The target is a DUF4102 domain-containing protein from Campylobacter.

Target sequence: MLTQKDIVNISPKDKKFLISDSDNLFVLVYPSGKKSFVFDCKDPKTRKLKRITLGQFPQISIKEARDKKMR

Starting antibody Fv, with heavy and light chains each numbered sequentially: VH: QVQLVQSGAEVKETGESLNISCKVSGNSFTSSLISWVRQMPGNGLEWMGRIYFGDSDTNYRPSFQGHVTISADKSTSTAYLQWRSLKASDTAMYYCARYSVGDDDDDDDDDDDIIWGQGTMVTVSS VL: EIVMTQSPLTLPVTPGAPASISCRSSQSYLGGIVLLSLDWYLQKPGQSPQLLIYLVFLLASGVPDRFSGSGSGTDFTLKISRVEAEDVGVYYCMQVLRGLDFGQGTRLEIK

Folding the sequences together gives this model.
Amino acid sequence: MLTQKDIVNISPKDKKFLISDSDNLFVLVYPSGKKSFVFDCKDPKTRKLKRITLGQFPQISIKEARDKKMR
Amino acid sequence: QVQLVQSGAEVKETGESLNISCKVSGNSFTSSLISWVRQMPGNGLEWMGRIYFGDSDTNYRPSFQGHVTISADKSTSTAYLQWRSLKASDTAMYYCARYSVGDDDDDDDDDDDIIWGQGTMVTVSS
Amino acid sequence: EIVMTQSPLTLPVTPGAPASISCRSSQSYLGGIVLLSLDWYLQKPGQSPQLLIYLVFLLASGVPDRFSGSGSGTDFTLKISRVEAEDVGVYYCMQVLRGLDFGQGTRLEIK
């Protein structure tokens, strides 16, 4: 599981990438350095994987993102 | 819509110089990364290097460092792959590939795609 | 430099059968955190590569749902639930961190 320090210390790359926290909860890191918490879940209509943005670091914490995921 | 149009096929001899091009059209280019990818006959894809249009920052795969030069002309939105002295082993298909380093779209099926040029076949005879 | 290792390199498949292609990345990120940026491409004969799967899991636009991607750590998998004749070509995994690091390719063949 990620810490706040882990997220602060991740440097951007040429293309956006994910780092994993827990089941289907990720931090999406953009080339600009923007970091968003995202959650992958099955869309009940299409039954396909759907990515939901939970919030942006540091405006919300990893703990808040985990709480939002559980909802 | 972004498009990449590459220069035409080349037939050359060893020792000659060559400059092939990749013109990017359709969008702002200040956030574009352009990669060059080699595919030797019957072989897989090999990344050669890339250039960022924003600041002309250039990175090479070490095996290509010093053998080729990657450059860009922002005024024509064109990237270049250049050889000073061609070798027979430079016979290959060469692709350019572009992606944007922009970051404002969280739902980005369209913005996340790497766009490929049509390829430039280079044939180098001894 | 990241080395991407695919297995198998040649995959003969009966039409309608499932197929699975593995890809392994040689690099871990600083601090032991693994970066998940893996894409899957299909290069059909005589064509430029076309995107199938991006960010490990997500289907590109227009890609049928019989394709799926999975991965954790440095191990990634592309699955085709039922292979069709149009799926013939070479499949590449590719990671984008500072440049494009391709696997060797897996040639899918119909037998």

All structures and binding outcomes here are computed predictions, with no measurement behind them.

The first candidate combines heavy D106T with light Y29H, L36M and R98K, and is predicted to bind about as well as the starting antibody. In CDR-L1, methionine preserves the leucine's backbone hydrogen bond with target L18 and its contacts with target L18 and F26. Heavy 106 loses a hydrogen bond to target Y30, and light 29 lets go of target I10. New salt bridges, from heavy D105 to target K34 and heavy D112 to target K16, may compensate. The start remains the parent sequence.

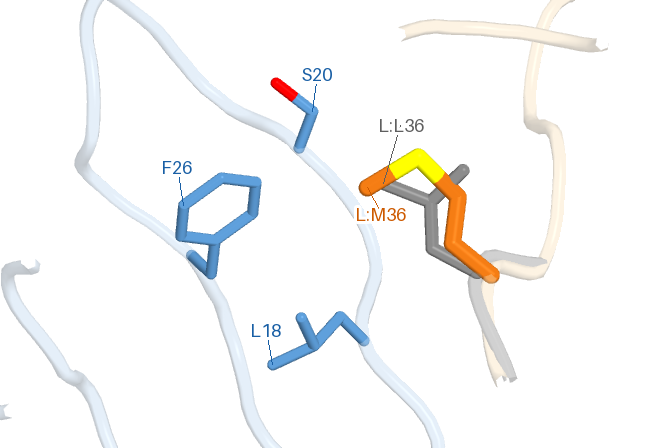
Light L36M beside target L18, S20 and F26, with the old side chain gray, the new one orange and target residues blue. Here and below, any dashes link polar atoms that lie close in one sampled model; only those that persist from model to model count as bonds in the text.

The second candidate carries heavy D112N with light L35F, F57D and R98Q. The modelled interaction gets weaker, and the set is dropped. In the parent sequence, light F57 of CDR-L2 lies against target L18, F26 and L49, a nonpolar patch that would probably suit aspartate poorly. However, the candidate cannot be placed reliably on the target, and no single substitution can be blamed.

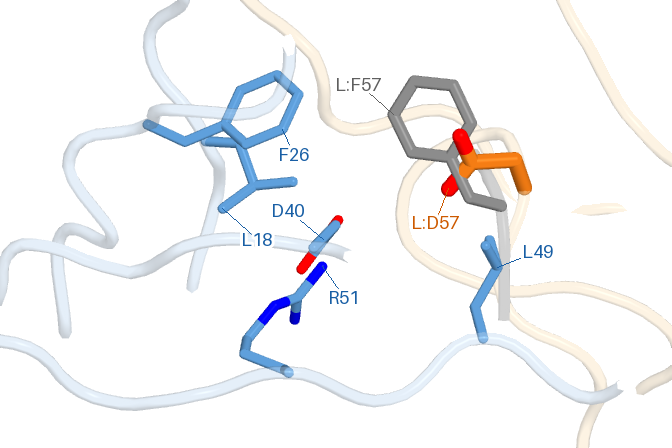
Light F57D with target L18, F26, D40, L49 and R51.

On its own, light L36M leaves predicted binding essentially unchanged and is not retained. The backbone bond to target L18 persists, as does the packing against target L18 and F26. One medium-sized nonpolar side chain apparently serves as well as the other.

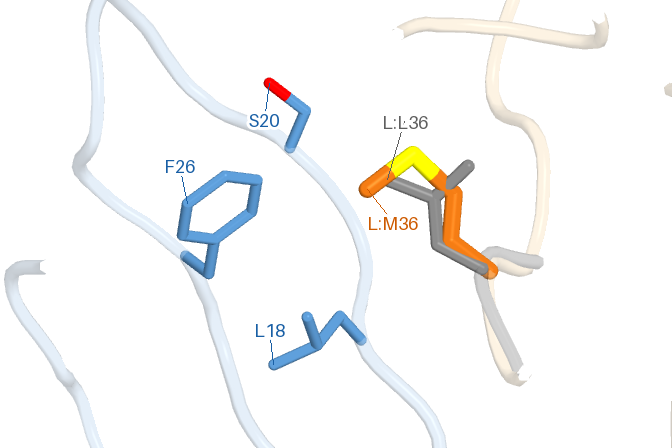
Light L36M with target L18, S20 and F26.

Light R98P, in CDR-L3, is expected to hurt binding and is set aside. The arginine only grazes target D14, so there is little direct contact to lose. Proline restricts the backbone and might distort the loop, but the candidate has no dependable bound structure to confirm this.

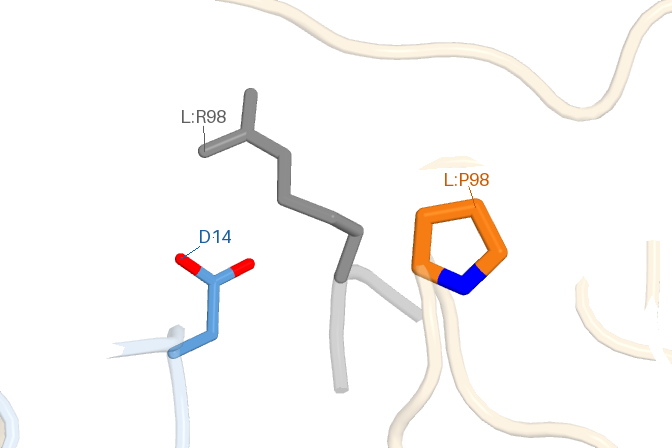
Light R98P near target D14.

One position earlier, light L97K is predicted to destabilize the complex and is also discarded. The leucine rests against target K13 and shares a backbone hydrogen bond with target D14. Lysine could bring like charges together, although its actual placement is uncertain.

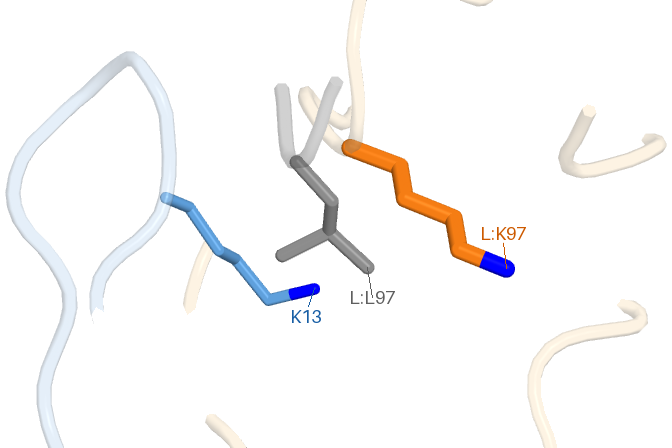
Light L97K near target K13.

The next candidate, heavy I114E in CDR-H3, is predicted to bind far better. Isoleucine merely brushes target K15, whereas glutamate forms a salt bridge with it. The antibody also shifts on the target: light Y41 gains a hydrogen bond to the same lysine, heavy R50 settles against target D14, and heavy V101 reaches target S32, while light F57 leaves target L18 and F26. Target K15 already pairs with light D39, so the gain plausibly comes from surrounding its charged tip with more polar partners, together with the altered fit. This candidate becomes the parent sequence.

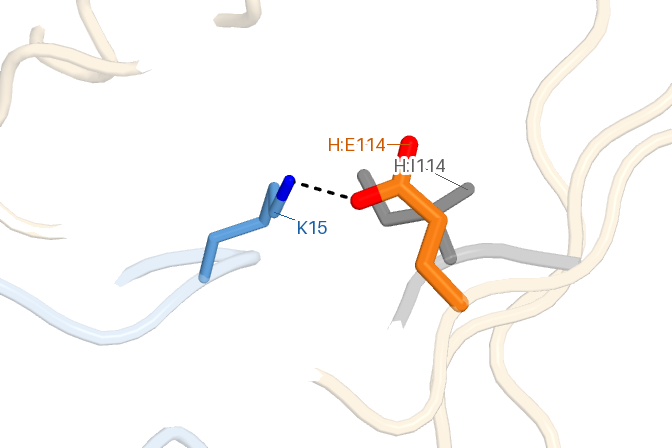
Heavy I114E and target K15, with the old binder laid onto the new pose.

Light V34Q, in CDR-L1, is expected neither to help nor to hurt, and valine stays. The valine lies against target S20 and hydrogen-bonds with it backbone to backbone, while glutamine only skims target L18, I19 and S20. The contacts do not explain why this loosening is tolerated.

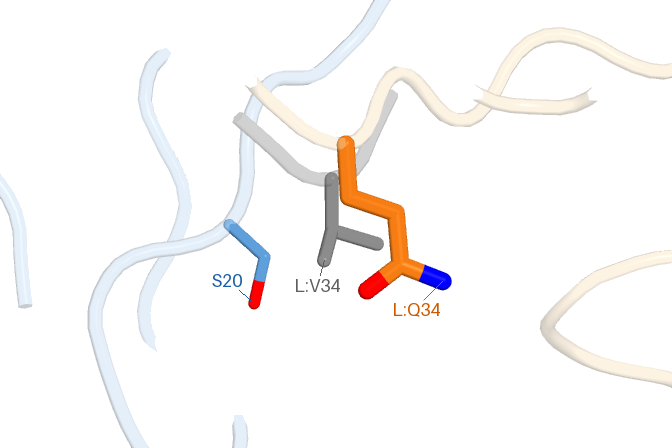
Light V34Q beside target S20.

With light L100Y in CDR-L3, the modelled interaction gets weaker. Tyrosine keeps the leucine's contact with target K15 and adds a hydrogen bond to target D14. Elsewhere, light M94 loses target K15, heavy V101 loses target S32, and the salt bridge from light D65 to target K48 breaks. The larger ring may disturb its surroundings by more than its new bond repays. Leucine is kept.

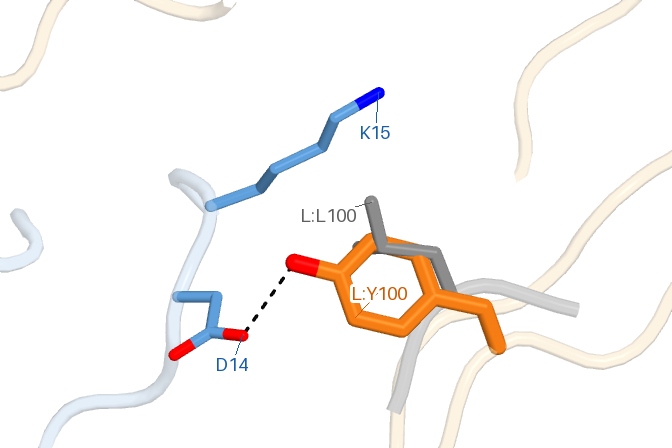
Light L100Y with target D14 and K15.

Light L35Y, in CDR-L1, is predicted to stabilize the complex. Like leucine, tyrosine contacts target K13 and F17, but it also reaches target I19. Its broad ring probably covers more of the nonpolar strand face formed by F17 and I19. The gain comes despite loss of the salt bridge between light D65 and target K48, and Y35 joins the parent sequence.

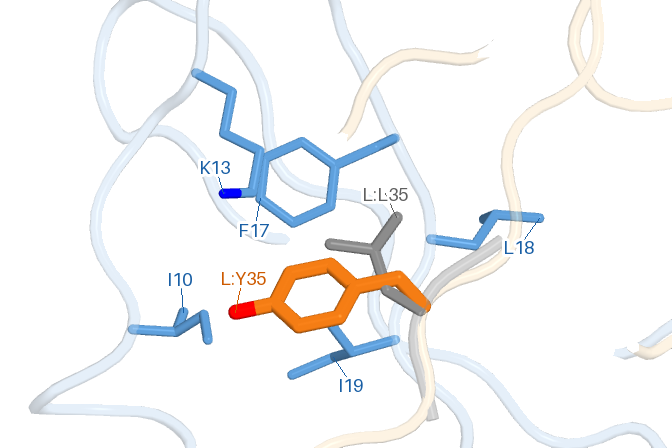
Light L35Y among target I10, K13, F17, L18 and I19.

Light L58N, in CDR-L2, makes no appreciable difference to predicted binding and is not adopted. A glancing contact with target R51 becomes a hydrogen bond. Such a bond may yield little because both partners must give up interactions with water to form it.

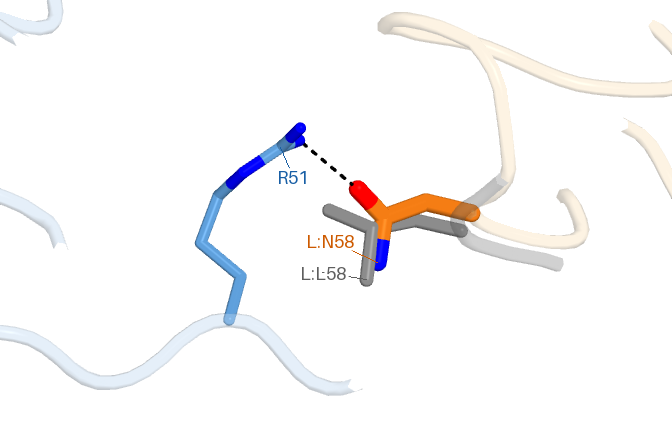
Light L58N beside target R51.

A candidate joining heavy N59Y and Y99W to light F57W and M94T is predicted to bind far worse. Both tryptophans add hydrogen bonds, heavy W99 to the backbone of target D14 and light W57 to target D40. Yet light 57 trades target K50 and R51 for F26, light L55 loses its backbone bond to target R51, and light T94 lacks the methionine's contact with target K15. Heavy 59 makes no lasting contact in either form. Added bulk may spoil the fit, but the effects cannot be separated, and none of the substitutions is kept.

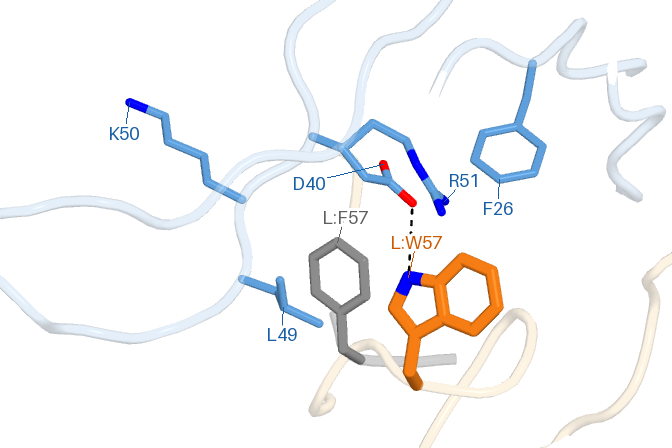
Light F57W with target F26, D40, L49, K50 and R51.

Light Y35S is expected to hurt binding greatly. Where tyrosine lies across target K13, F17 and I19, serine makes only marginal contact with the strand from F17 to I19. A hydroxyl without the ring seems insufficient, and the parent sequence stands.

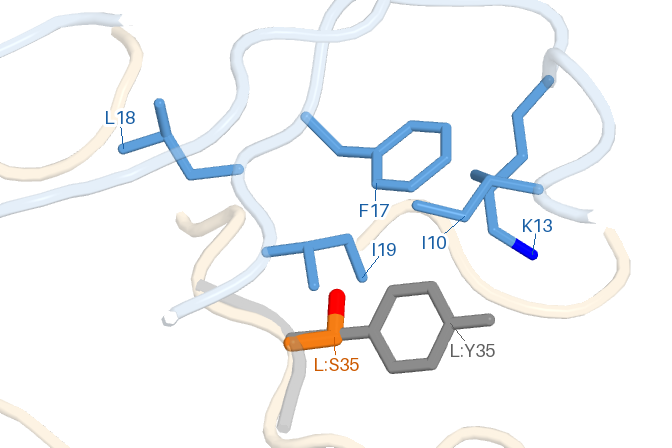
Light Y35S among target I10, K13, F17, L18 and I19.

When heavy L33I accompanies light V34K, L36Y and L100Y, the modelled interaction gets much weaker. Heavy 33 still touches target D14, and light 34 and 36 keep their backbone bonds to target S20 and L18. Light 100 now hydrogen-bonds to target D14 but leaves K15, while light S37 loses target F17 and light L55 loses its bond to target R51. L100Y was unfavorable alone and may contribute, though its share is unknown. The set is rejected.

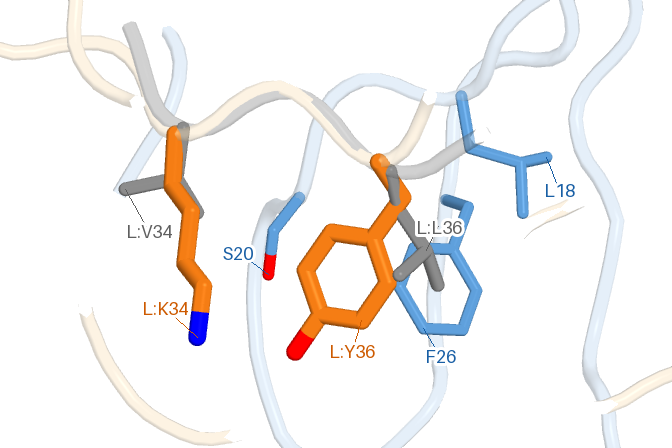
Light L36Y and V34K with target L18, S20 and F26.

Light Y35I is predicted to destabilize the complex severely, so tyrosine remains. Isoleucine holds on to target F17 but misses K13 and I19. Farther away, light L55 loses its bond to target R51, and light F57 leaves target D40 and K50. Nonpolar character alone appears not to be enough at light 35.

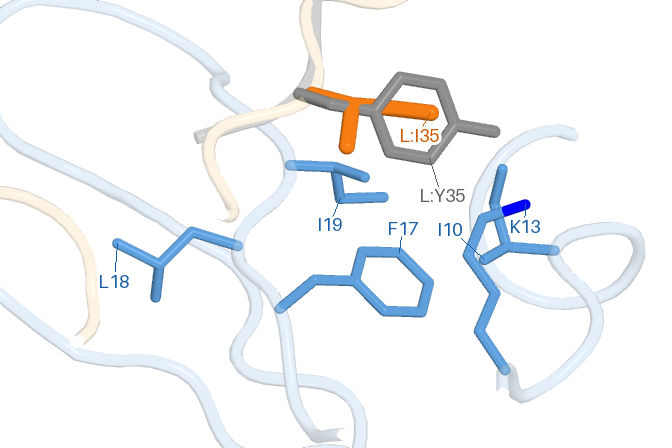
Light Y35I among target I10, K13, F17, L18 and I19.

Light Y35V is likewise predicted to bind far worse and is dropped. Of the tyrosine's partners, valine retains only target F17, and neighboring light V34 loses its packing against target S20. Valine and isoleucine both branch close to the backbone, and probably lack the reach to span this surface.

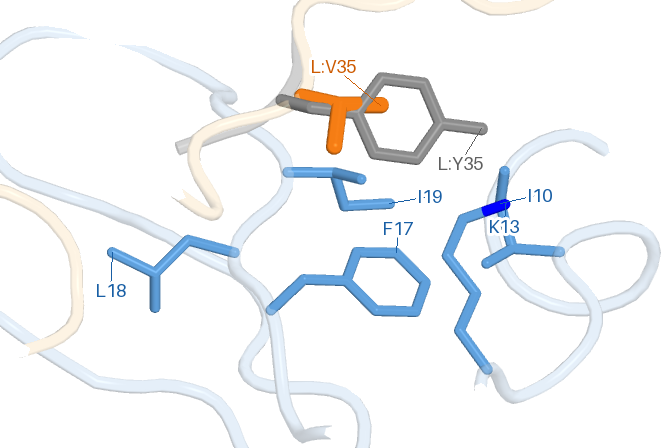
Light Y35V among target I10, K13, F17, L18 and I19.

Another candidate combines light L30I, V34Q, L36H and L58E, and the set is expected to help binding. Light E58 turns a faint contact with target R51 into a salt bridge. Light Q34 and H36 maintain the backbone bonds to target S20 and L18, with histidine occupying the leucine's place against target L18 and F26. Light L55 gains contact with target L18, while light 30 still has no lasting partner. The charge pair is a plausible source of the gain, since neutral asparagine at light 58 brought none, but no candidate isolates it. All four substitutions are carried forward.

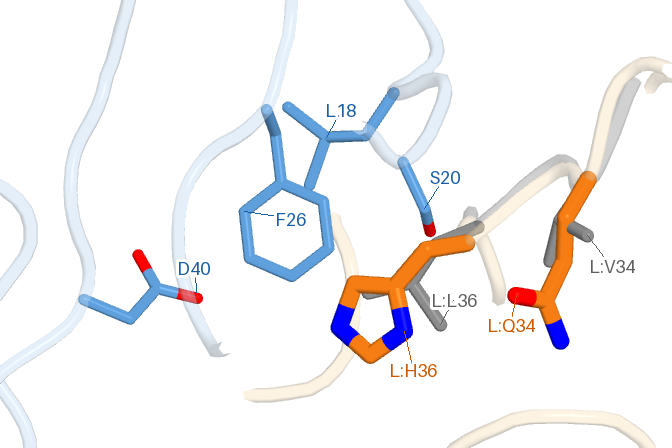
Light L36H and V34Q with target L18, S20, F26 and D40.

This candidate is the best overall and is predicted to bind far better than the start, with a confidently modelled interface. It carries heavy I114E and light L30I, V34Q, L35Y, L36H and L58E.

Final sequence: VH: QVQLVQSGAEVKETGESLNISCKVSGNSFTSSLISWVRQMPGNGLEWMGRIYFGDSDTNYRPSFQGHVTISADKSTSTAYLQWRSLKASDTAMYYCARYSVGDDDDDDDDDDDEIWGQGTMVTVSS VL: EIVMTQSPLTLPVTPGAPASISCRSSQSYIGGIQYHSLDWYLQKPGQSPQLLIYLVFELASGVPDRFSGSGSGTDFTLKISRVEAEDVGVYYCMQVLRGLDFGQGTRLEIK

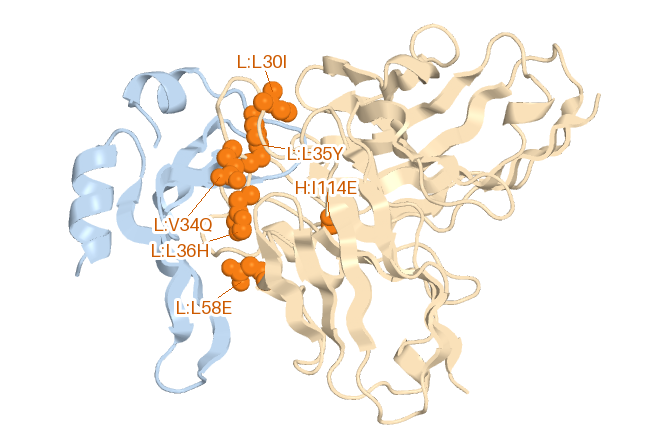
The whole final complex, with the target pale blue, the binder pale orange and side chains that differ from the start as orange spheres.

The predictions favor a binder that complements this target's charges and covers its strand from F17 to S20. The clearest preferences are glutamate at heavy 114, joining light D39 and Y41 around target K15, and tyrosine at light 35, spanning target K13, F17 and I19. Glutamate at light 58, facing target R51, has support only in combination. Light 34 and 36 bond to the strand through their backbones and accept some variety: valine or glutamine at 34, and leucine, methionine or histidine at 36. The favored interface also keeps heavy R50 paired with target D14, and light L55 and F57 as nonpolar cover on the target's strands.

The predictions disfavor small or beta-branched residues at light 35 and, in CDR-L3, lysine at 97, proline at 98 and tyrosine at 100. An extra hydrogen bond is no assurance of better predicted binding, particularly when existing contacts are lost along with it.